# Which mutations improve a nanobody against *Selaginella moellendorffii* dynein light chain?

The target is the dynein light chain from *Selaginella moellendorffii*.

Target sequence: MSSSSSLSKLVRLKAADMGVTMQEHAFYCANQVLDAMDKLHCKRVAWTLKKEFDKAYGPAWHCIVGTSFGSYVTHSVGGFLYFSIGKVSVLLFQTAVELIEHH

Starting nanobody, numbered sequentially from its first residue: QVQLVESGGRLVQTGGSLRLSCAASGDTSSIFLNGWFRQAPGKEREFVAAIFARSGLSYYADSVAGRFTISRDNAKNTVALQMNSLKPEDTAIYYCAALAYDSSGGLKDYWGQGTQVTVSS

Predicted starting complex, target first:
């Protein structure tokens, strides 16, 4: 495993189509939820990020969290971020959706 | 600003144990990640361990996993590194580190001055 020379290098941006302020918000939110949990719960990290981004920027956000996964997604312009915190990778992206009415 | 001061580095024998400590002061509420790095003579500084300030979720370099434990005492704003099963290759200056938000929402690294650990054969 490659070593890092600073803590800011442990948090790594892998790919982005997103404004810098929004990227920092995602990283901050991910770090806050990881900092608050007593053990790693990937689904809870994903749920928290999705909910916060829907609230802050409007629907529809999707989030995948894990230690090892492949991904390929289509996303709205400006709504894509792929980053890691240590060995935990986070994929966060936005799509357009319409609500489906139920009878 | 955050200030970090390490202590506890000394000479130990192979197979021994040592506990390093790091006291944080200043704007400590802005810290979200603490860590330890080390630098052996003639080598680049390398990551050892990190811990989230509140949850205690931690990360380790592969070379120390299972032997070292990072911990945090939130009441005292101290971070510790328990080092067991020490090897000569663990010989280095150990640096306490913190990653904290500044007033603009950006992230900033802070470093201690280092403490020497020497593991003899």
């Amino acid at each position: 495993m490659s070593s890092s020379s600073s803590l800011s290098k442990l948090v790594r941006l892998k790919a982005a189509d997103m404004g810098v302020t929004m990227q920092e918000h995602a990283f901050y939110c991910a770090n806050q939820v990881l900092d608050a949990m007593d053990k790693l719960h990937c689904k809870r990290v994903a749920w928290t990020l999705k909910k916060e981004f829907d609230k802050a920027y409007g629907p529809a956000w999707h989030c995948i969290v894990g230690t090892s996964f492949g991904s390929y997604v289509t996303h709205s312009v400006g709504g894509f971020l792929y980053f890691s915190i240590g060995k935990v990778s986070v994929l966060l992206f936005q799509t357009a959706v319409e609500l489906i009415e139920h009878h | 600003q955050v200030q970090l001061v390490e202590s506890g580095g000394r000479l130990v024998q192979t197979g021994g144990s040592l506990r390093l400590s790091c006291a944080a002061s200043g704007d400590t509420s802005s810290i979200f990640l603490n860590g330890w790095f080390r630098q052996a003579p003639g080598k680049e500084r390398e990551f050892v361990a990190a811990i989230f300030a509140r949850s205690g979720l931690s990360y380790y370099a592969d070379s120390v996993a299972g032997r070292f434990t990072i911990s945090r005492d939130n009441a005292k704003n101290t971070v510790a590194l328990q080092m067991n099963s020490l090897k000569p290759e663990d010989t280095a200056i150990y640096y306490c580190a913190a990653l904290a938000y500044d007033s603009s929402g950006g992230l900033k690294d802070y470093w201690g001055q280092g403490t020497q650990v020497t593991v003899s054969s």

Every structure here is a computer model, and every effect on binding is an estimate from such models that no experiment has tested.

## Arginine in place of Tyr59

Tyr59 sits in the binder's CDR2, and in the starting design, the first baseline, it packs only against the target's Gly86. This candidate replaces it with arginine.

The mutation is predicted to be beneficial, so Arg59 is carried into the baseline. The new side chain packs on the target's Tyr28 and Asn31, hydrogen-bonds to Asn31 and Gln32, and forms a salt bridge with Asp35. The likely reason is charge: a long, positive side chain can reach an acidic residue that tyrosine left alone.

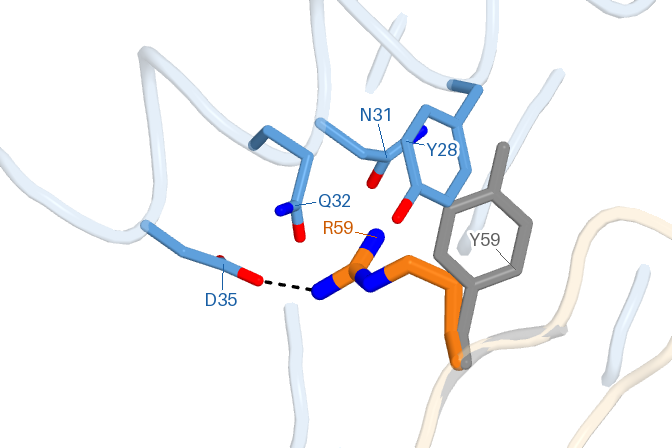
Arginine (orange) in place of Tyr59 (gray), with the target's Tyr28, Asn31, Gln32 and Asp35 in blue; the old binder is laid onto the new pose. In every panel, a dashed line is a polar contact in that particular model; the text counts only contacts that most of the models share.

## Histidine in place of Phe32, tyrosine in place of Asp109

Phe32, in CDR1, packs on the target's Val20, Glu24 and Phe27. Asp109, in CDR3, uses its side chain to hydrogen-bond to the backbone of the target's Leu7 and Ser8 and to the Ser8 side chain. This candidate changes both.

Predicted affinity decreases sharply, and the baseline stays as it was. The model finds no placement it can trust for either new residue, so there are no new contacts to interpret. One plausible factor is that tyrosine lacks the negative charge and compact shape of aspartate, but the two mutations cannot be separated.

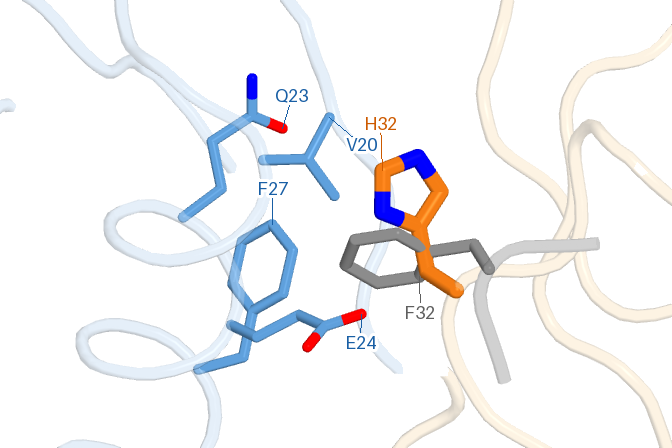
Histidine in place of Phe32, with the target's Val20, Gln23, Glu24 and Phe27.

## Lysine in place of Arg59, valine in place of Leu99

Arg59 now supplies the contacts with Tyr28, Asn31, Gln32 and Asp35 described above. Leu99, in CDR3, packs on the target's Leu7 and Ser8. Both replacements are conservative: lysine keeps the positive charge, and valine stays hydrophobic.

Even so, the calculation strongly disfavors the pair, and Arg59 and Leu99 remain. Lys59 keeps the salt bridge with Asp35 but loses the hydrogen bonds and packing around it, while Val99 still touches Leu7 and Ser8. A backbone hydrogen bond between the binder's Phe47 and the target's Ser4 also disappears. Charge alone probably does not replace everything arginine was doing, though valine may share the blame.

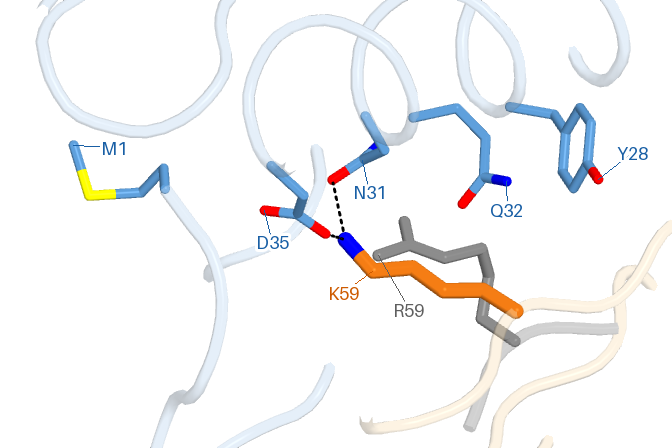
Lysine in place of Arg59, with the target's Met1, Tyr28, Asn31, Gln32 and Asp35.

## Aspartate in place of Leu33

Leu33, in CDR1, packs on the target's Leu7, a helix residue. The candidate puts an acidic side chain there instead.

This single mutation is predicted to be strongly deleterious, and the baseline keeps Leu33. Asp33 has no reliable modeled position, so its contacts cannot be read. The simplest inference is that a negative charge is a poor partner for hydrophobic Leu7.

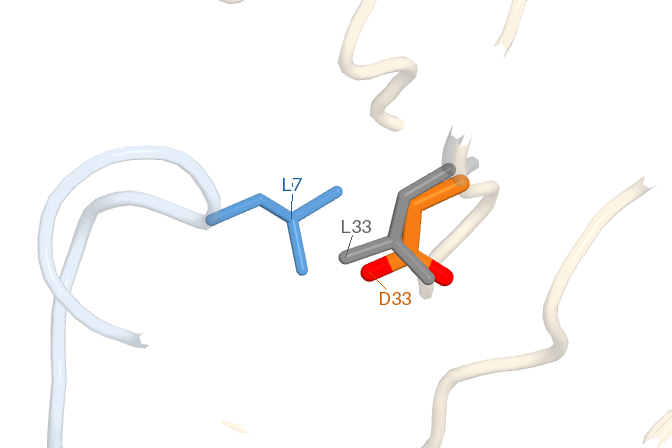
Aspartate in place of Leu33, with the target's Leu7.

## Asparagine in place of Ala97, histidine in place of Leu99

Both positions are in CDR3 and both face the target's Leu7: Ala97 packs on it, and Leu99 packs on it and on Ser8. The candidate makes both side chains polar.

The pair is predicted to impair binding severely, so neither mutation is kept. The model is again unsure where the new side chains go. Putting two polar groups against Leu7 is a likely cost, but this candidate does not show which one matters more.

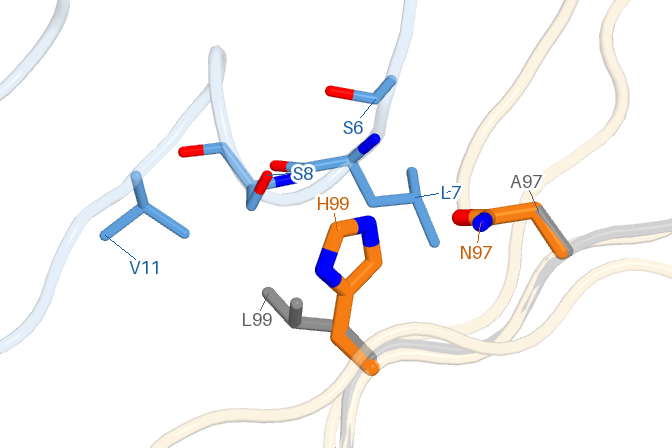
Histidine in place of Leu99 and asparagine in place of Ala97, with the target's Ser6, Leu7, Ser8 and Val11; the variant is laid onto the earlier design's pose.

## Tyrosine in place of Phe52, tyrosine in place of Arg59

Phe52, in CDR2, packs on the target's Glu24, Phe27 and Tyr28 in the current baseline. The second mutation returns position 59 to its original tyrosine, giving up the arginine's salt bridge with Asp35 and its hydrogen bonds.

The combination is favored by the calculation and becomes the new baseline, with Tyr52 and Tyr59. The whole pose shifts. Tyr52 hydrogen-bonds to the target's Asn31 and packs on Asn31, Leu34 and Asp35, while Tyr59 makes only slight contact with Leu34, Ile85 and Val88. Tyrosine's mix of aromatic ring and polar hydroxyl plausibly suits this mixed surface, but the shift and the paired change prevent a clean assignment of credit.

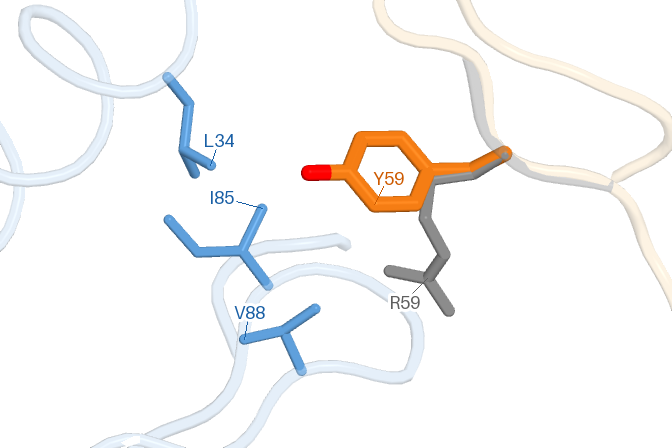
Tyrosine in place of Arg59, with the target's Leu34, Ile85 and Val88; the old binder is laid onto the new pose.

## Arginine in place of Tyr52, asparagine in place of Tyr59

This candidate changes the same two CDR2 positions again. Tyr52 brings the Asn31 hydrogen bond and the packing on Asn31, Leu34 and Asp35; Tyr59 contributes little direct contact.

Predicted affinity drops by a wide margin, and both tyrosines stay. Arg52 still hydrogen-bonds to Asn31, now including its backbone, and packs on Leu34 and Asp35. Asn59 has no lasting contact. Because Arg52 keeps so much, the contacts do not fully explain the size of the loss; the missing aromatic ring may be part of it.

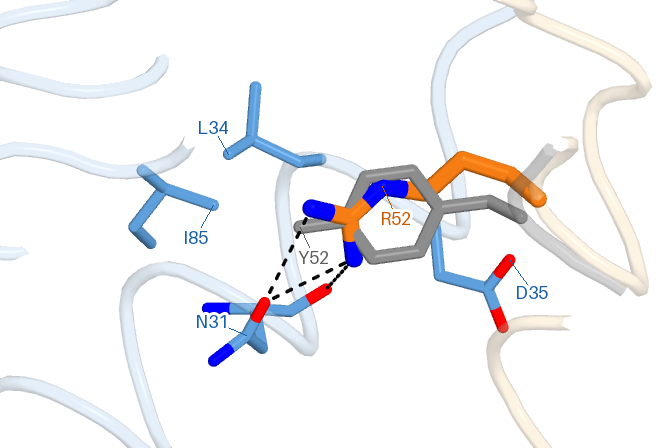
Arginine in place of Tyr52, with the target's Asn31, Leu34, Asp35 and Ile85.

## Valine in place of Ser55

Ser55, in CDR2, hydrogen-bonds through its side chain to the backbone of the target's Leu34. Its own backbone bonds to Asp35, and it packs on Asp35, Ala36 and Met37. Valine is similar in size but has no polar group.

The mutation is predicted to be strongly deleterious, and the baseline is unchanged. Val55 keeps the backbone bonds to Asp35 and packs on Leu34 and Asp35, but the side-chain hydrogen bond is gone, as is Tyr52's bond to Asn31. The lost polarity is the most direct explanation.

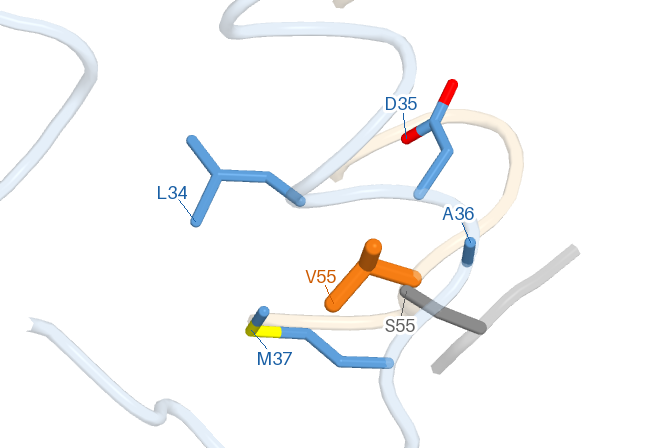
Valine in place of Ser55, with the target's Leu34, Asp35, Ala36 and Met37.

## Asparagine in place of Gly35, aspartate in place of Ser55

Gly35, in CDR1, only grazes the target's Leu7. Ser55 plays the role just described, and this time its replacement is polar but negatively charged.

The calculation disfavors the pair by a wide margin, so Gly35 and Ser55 remain. The binder adopts a different pose, in which Asn35 hydrogen-bonds to the target's Glu52 and Lys55, and Asp55 to Gln32. A negative charge near the target's Asp35 would probably be unwelcome in the original pose, but either mutation could have caused the move.

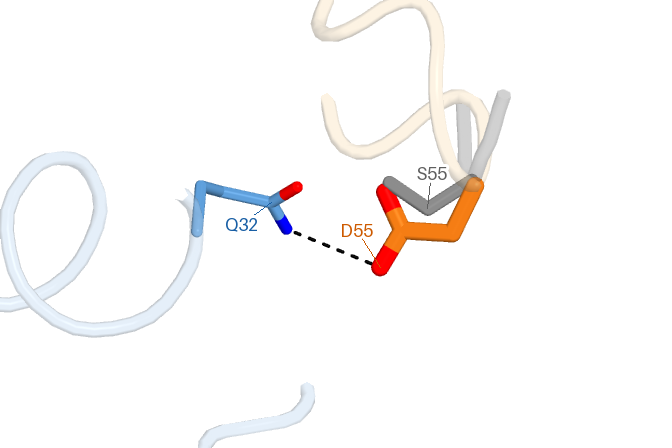
Aspartate in place of Ser55, with the target's Gln32; the old binder is laid onto the new pose.

## Leucine in place of Ala100, phenylalanine in place of Tyr101

These neighbors are in CDR3. Ala100 has no steady contact with the target, whereas Tyr101 packs on the target's Tyr28. The second mutation removes only a hydroxyl group.

Together they are predicted to improve binding, and both enter the baseline. Phe101 now packs on Phe27, Tyr28 and Asn31. Leu100 still touches nothing steadily, but nearby Leu107 gains packing on Ser8 and Val11. A purely hydrophobic ring probably fits well beside Phe27 and Tyr28, although a contribution from Leu100 cannot be excluded.

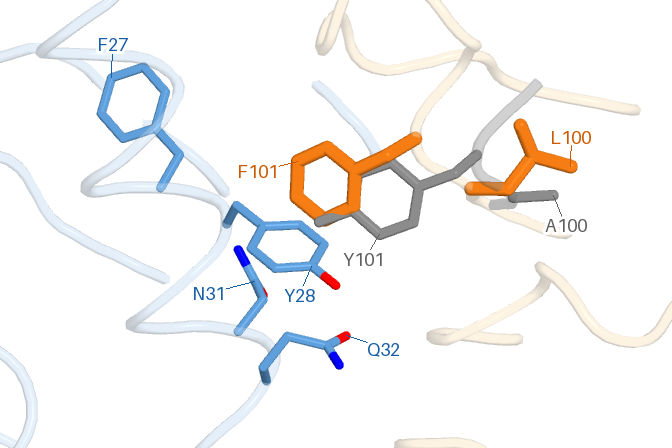
Phenylalanine in place of Tyr101 and leucine in place of Ala100, with the target's Phe27, Tyr28, Asn31 and Gln32.

## Aspartate in place of Leu57, asparagine in place of Gly105

Leu57, in CDR2, packs on the target's Leu34 and Lys39. Gly105, in CDR3, lies close to Glu24 with little real contact. An acid near Lys39 might look attractive on charge alone.

The pair is nevertheless predicted to be strongly deleterious, and it is dropped. Neither new residue is placed with confidence, so no salt bridge can be claimed. Losing leucine's hydrophobic contact with Leu34 is a reasonable suspect, with the effect of Asn105 unresolved.

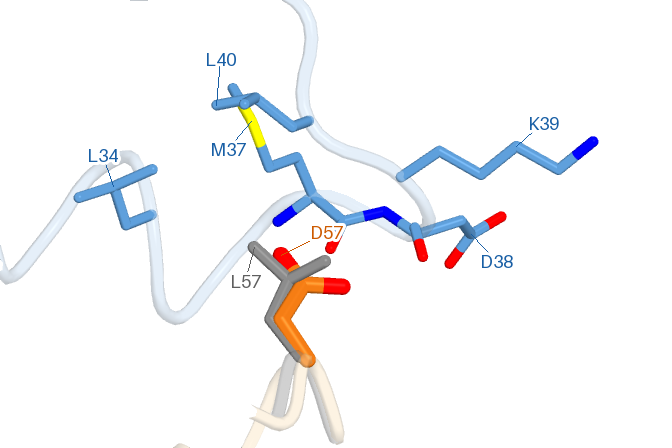
Aspartate in place of Leu57, with the target's Leu34, Met37, Asp38, Lys39 and Leu40; the variant is laid onto the earlier design's pose.

## Glutamate in place of Gly106

Gly106, in CDR3, also lies beside the target's Glu24, with only marginal contact. The candidate gives it a long, acidic side chain.

Binding is predicted to be greatly impaired, and Gly106 is retained. Glu106 ends up near Glu24, and Phe101 loses its packing on Asn31. Repulsion between two negative charges is the likely reason.

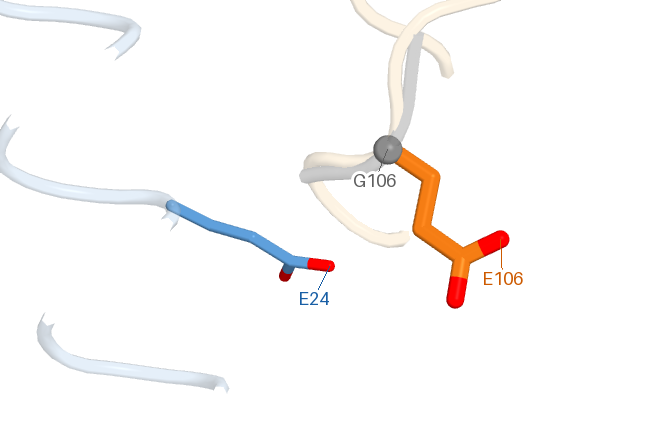
Glutamate in place of Gly106, with the target's Glu24.

## Valine in place of Ser104, lysine in place of Leu107

Ser104 and Leu107 are both in CDR3. Ser104 hardly meets Glu24, while Leu107 packs on the target's Ser8 and Val11.

Predicted affinity decreases substantially, so the baseline keeps both residues. Val104 has no steady contact, and Lys107 holds on to Ser8 but not Val11. Phe101 also loses Phe27, and Leu33 loses Leu7. A charged side chain is probably a poor match for Val11, though the two mutations were not tested apart.

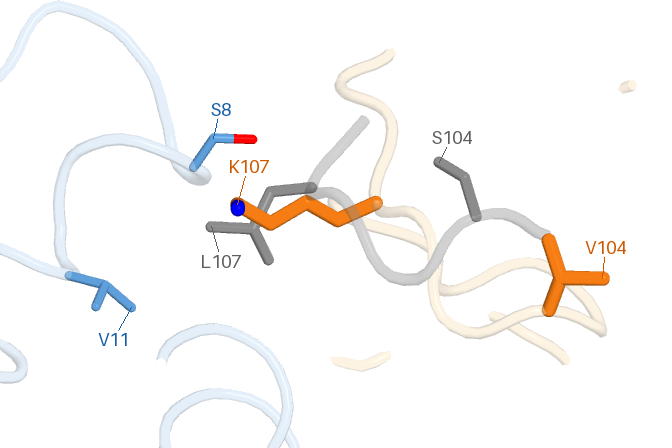
Lysine in place of Leu107 and valine in place of Ser104, with the target's Ser8 and Val11.

## Histidine in place of Phe32, valine in place of Asn34

Histidine returns to position 32, now in a different baseline where Phe32 packs on the target's Asn31. Asn34, also in CDR1, makes only slight contact with Leu7.

The candidate is strongly disfavored by the calculation, and Phe32 and Asn34 stay. His32 gains a hydrogen bond to Asp35 but loses the packing on Asn31; Val34 touches Leu7 as lightly as before. The backbone bond between Phe47 and Ser4 is also lost. The new hydrogen bond evidently does not compensate, and the contacts do not say which mutation costs more.

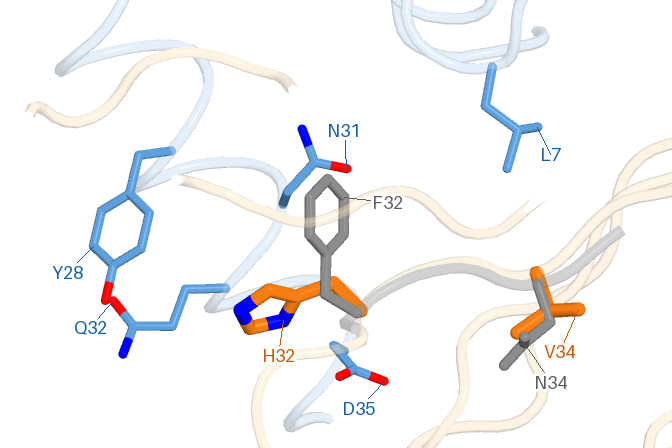
Histidine in place of Phe32 and valine in place of Asn34, with the target's Leu7, Tyr28, Asn31, Gln32 and Asp35.

## Threonine in place of Leu99

Leu99 still packs on the target's Leu7 and Ser8. Threonine is smaller and partly polar, and here it is tested alone.

It is predicted to be strongly deleterious, leaving Leu99 in place. Thr99 touches Leu7 but no longer Ser8, and the bonds that Arg45 and Phe47 make to the target's Ser5 and Ser4 vanish. Reduced hydrophobic bulk against Leu7 is the probable cause.

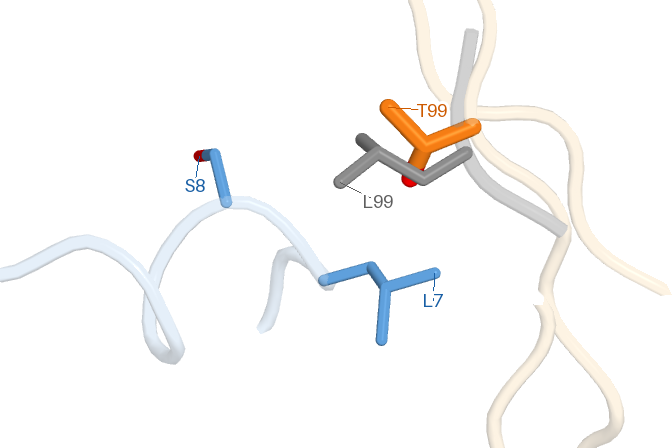
Threonine in place of Leu99, with the target's Leu7 and Ser8.

## Tyrosine in place of Phe32, methionine in place of Tyr52

Phe32 packs on Asn31, and Tyr52 hydrogen-bonds to Asn31 while packing on Asn31, Leu34 and Asp35. One mutation adds a hydroxyl; the other removes both ring and hydroxyl.

The pair is predicted to impair binding strongly, and the baseline stands. Tyr32 packs on Tyr28 and Gln32 and hydrogen-bonds to Gln32, but Met52 keeps only Leu34. A salt bridge between the binder's Asp62 and the target's Lys87 is lost too. Methionine cannot replace tyrosine's polar contact with Asn31, which may outweigh the gains at position 32.

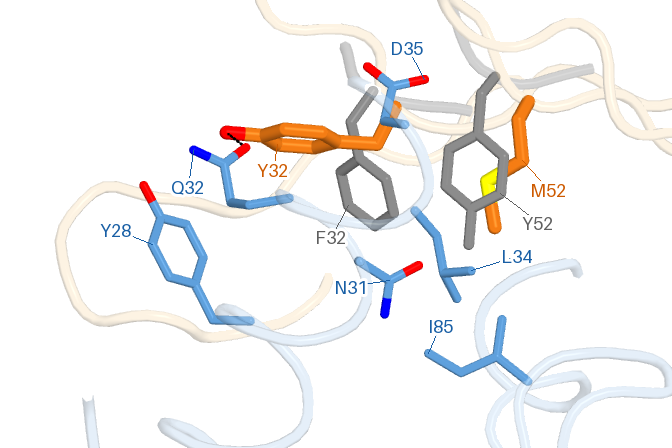
Methionine in place of Tyr52 and tyrosine in place of Phe32, with the target's Tyr28, Asn31, Gln32, Leu34, Asp35 and Ile85.

## The best design

The overall best is the baseline with Tyr52, Leu100 and Phe101; position 59 is back to its original tyrosine. Its predicted affinity is far better than that of the starting design.

Best design: QVQLVESGGRLVQTGGSLRLSCAASGDTSSIFLNGWFRQAPGKEREFVAAIYARSGLSYYADSVAGRFTISRDNAKNTVALQMNSLKPEDTAIYYCAALLFDSSGGLKDYWGQGTQVTVSS

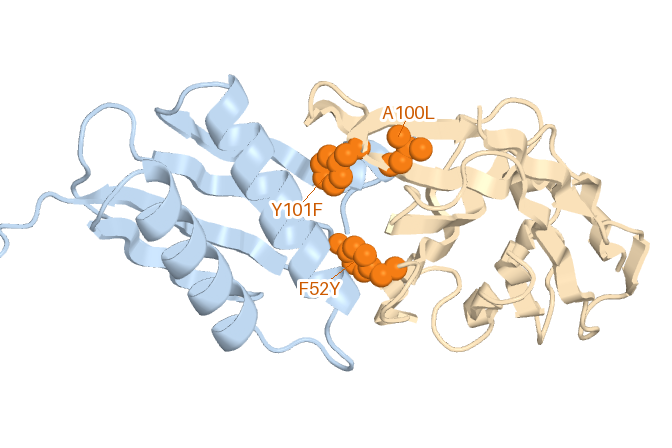
The whole final complex, with the target in pale blue, the binder in pale orange, and the side chains that differ from the start as orange spheres.

## What this target wants from a binder

The predictions favor a hydrophobic patch against the target's Leu7. Leu33 and Leu99 carry it: aspartate at 33 and threonine at 99 each fail alone, and valine or histidine at 99 fails in company. Ala97 probably belongs to the same patch. Leu107, beside Val11, also seems best left hydrophobic.

Around Asn31, Leu34 and Asp35, the predictions favor tyrosine at 52, which combines a ring with a polar group, and a small polar serine at 55. Valine at 55 fails alone. Position 59 is more dependent on context: arginine helps the starting design, yet tyrosine serves the best one. Phenylalanine at 101 suits Phe27 and Tyr28, with some credit possibly due to Leu100. Phe32 and Leu57 look worth keeping, as does Asp109 for its hydrogen bonds to Leu7 and Ser8, but they were changed only alongside other residues.

What to avoid is clearest for acidic side chains: at 33 against Leu7, and at 106 beside Glu24. A new hydrogen bond or a retained salt bridge is not enough, by these predictions, if the surrounding packing is lost.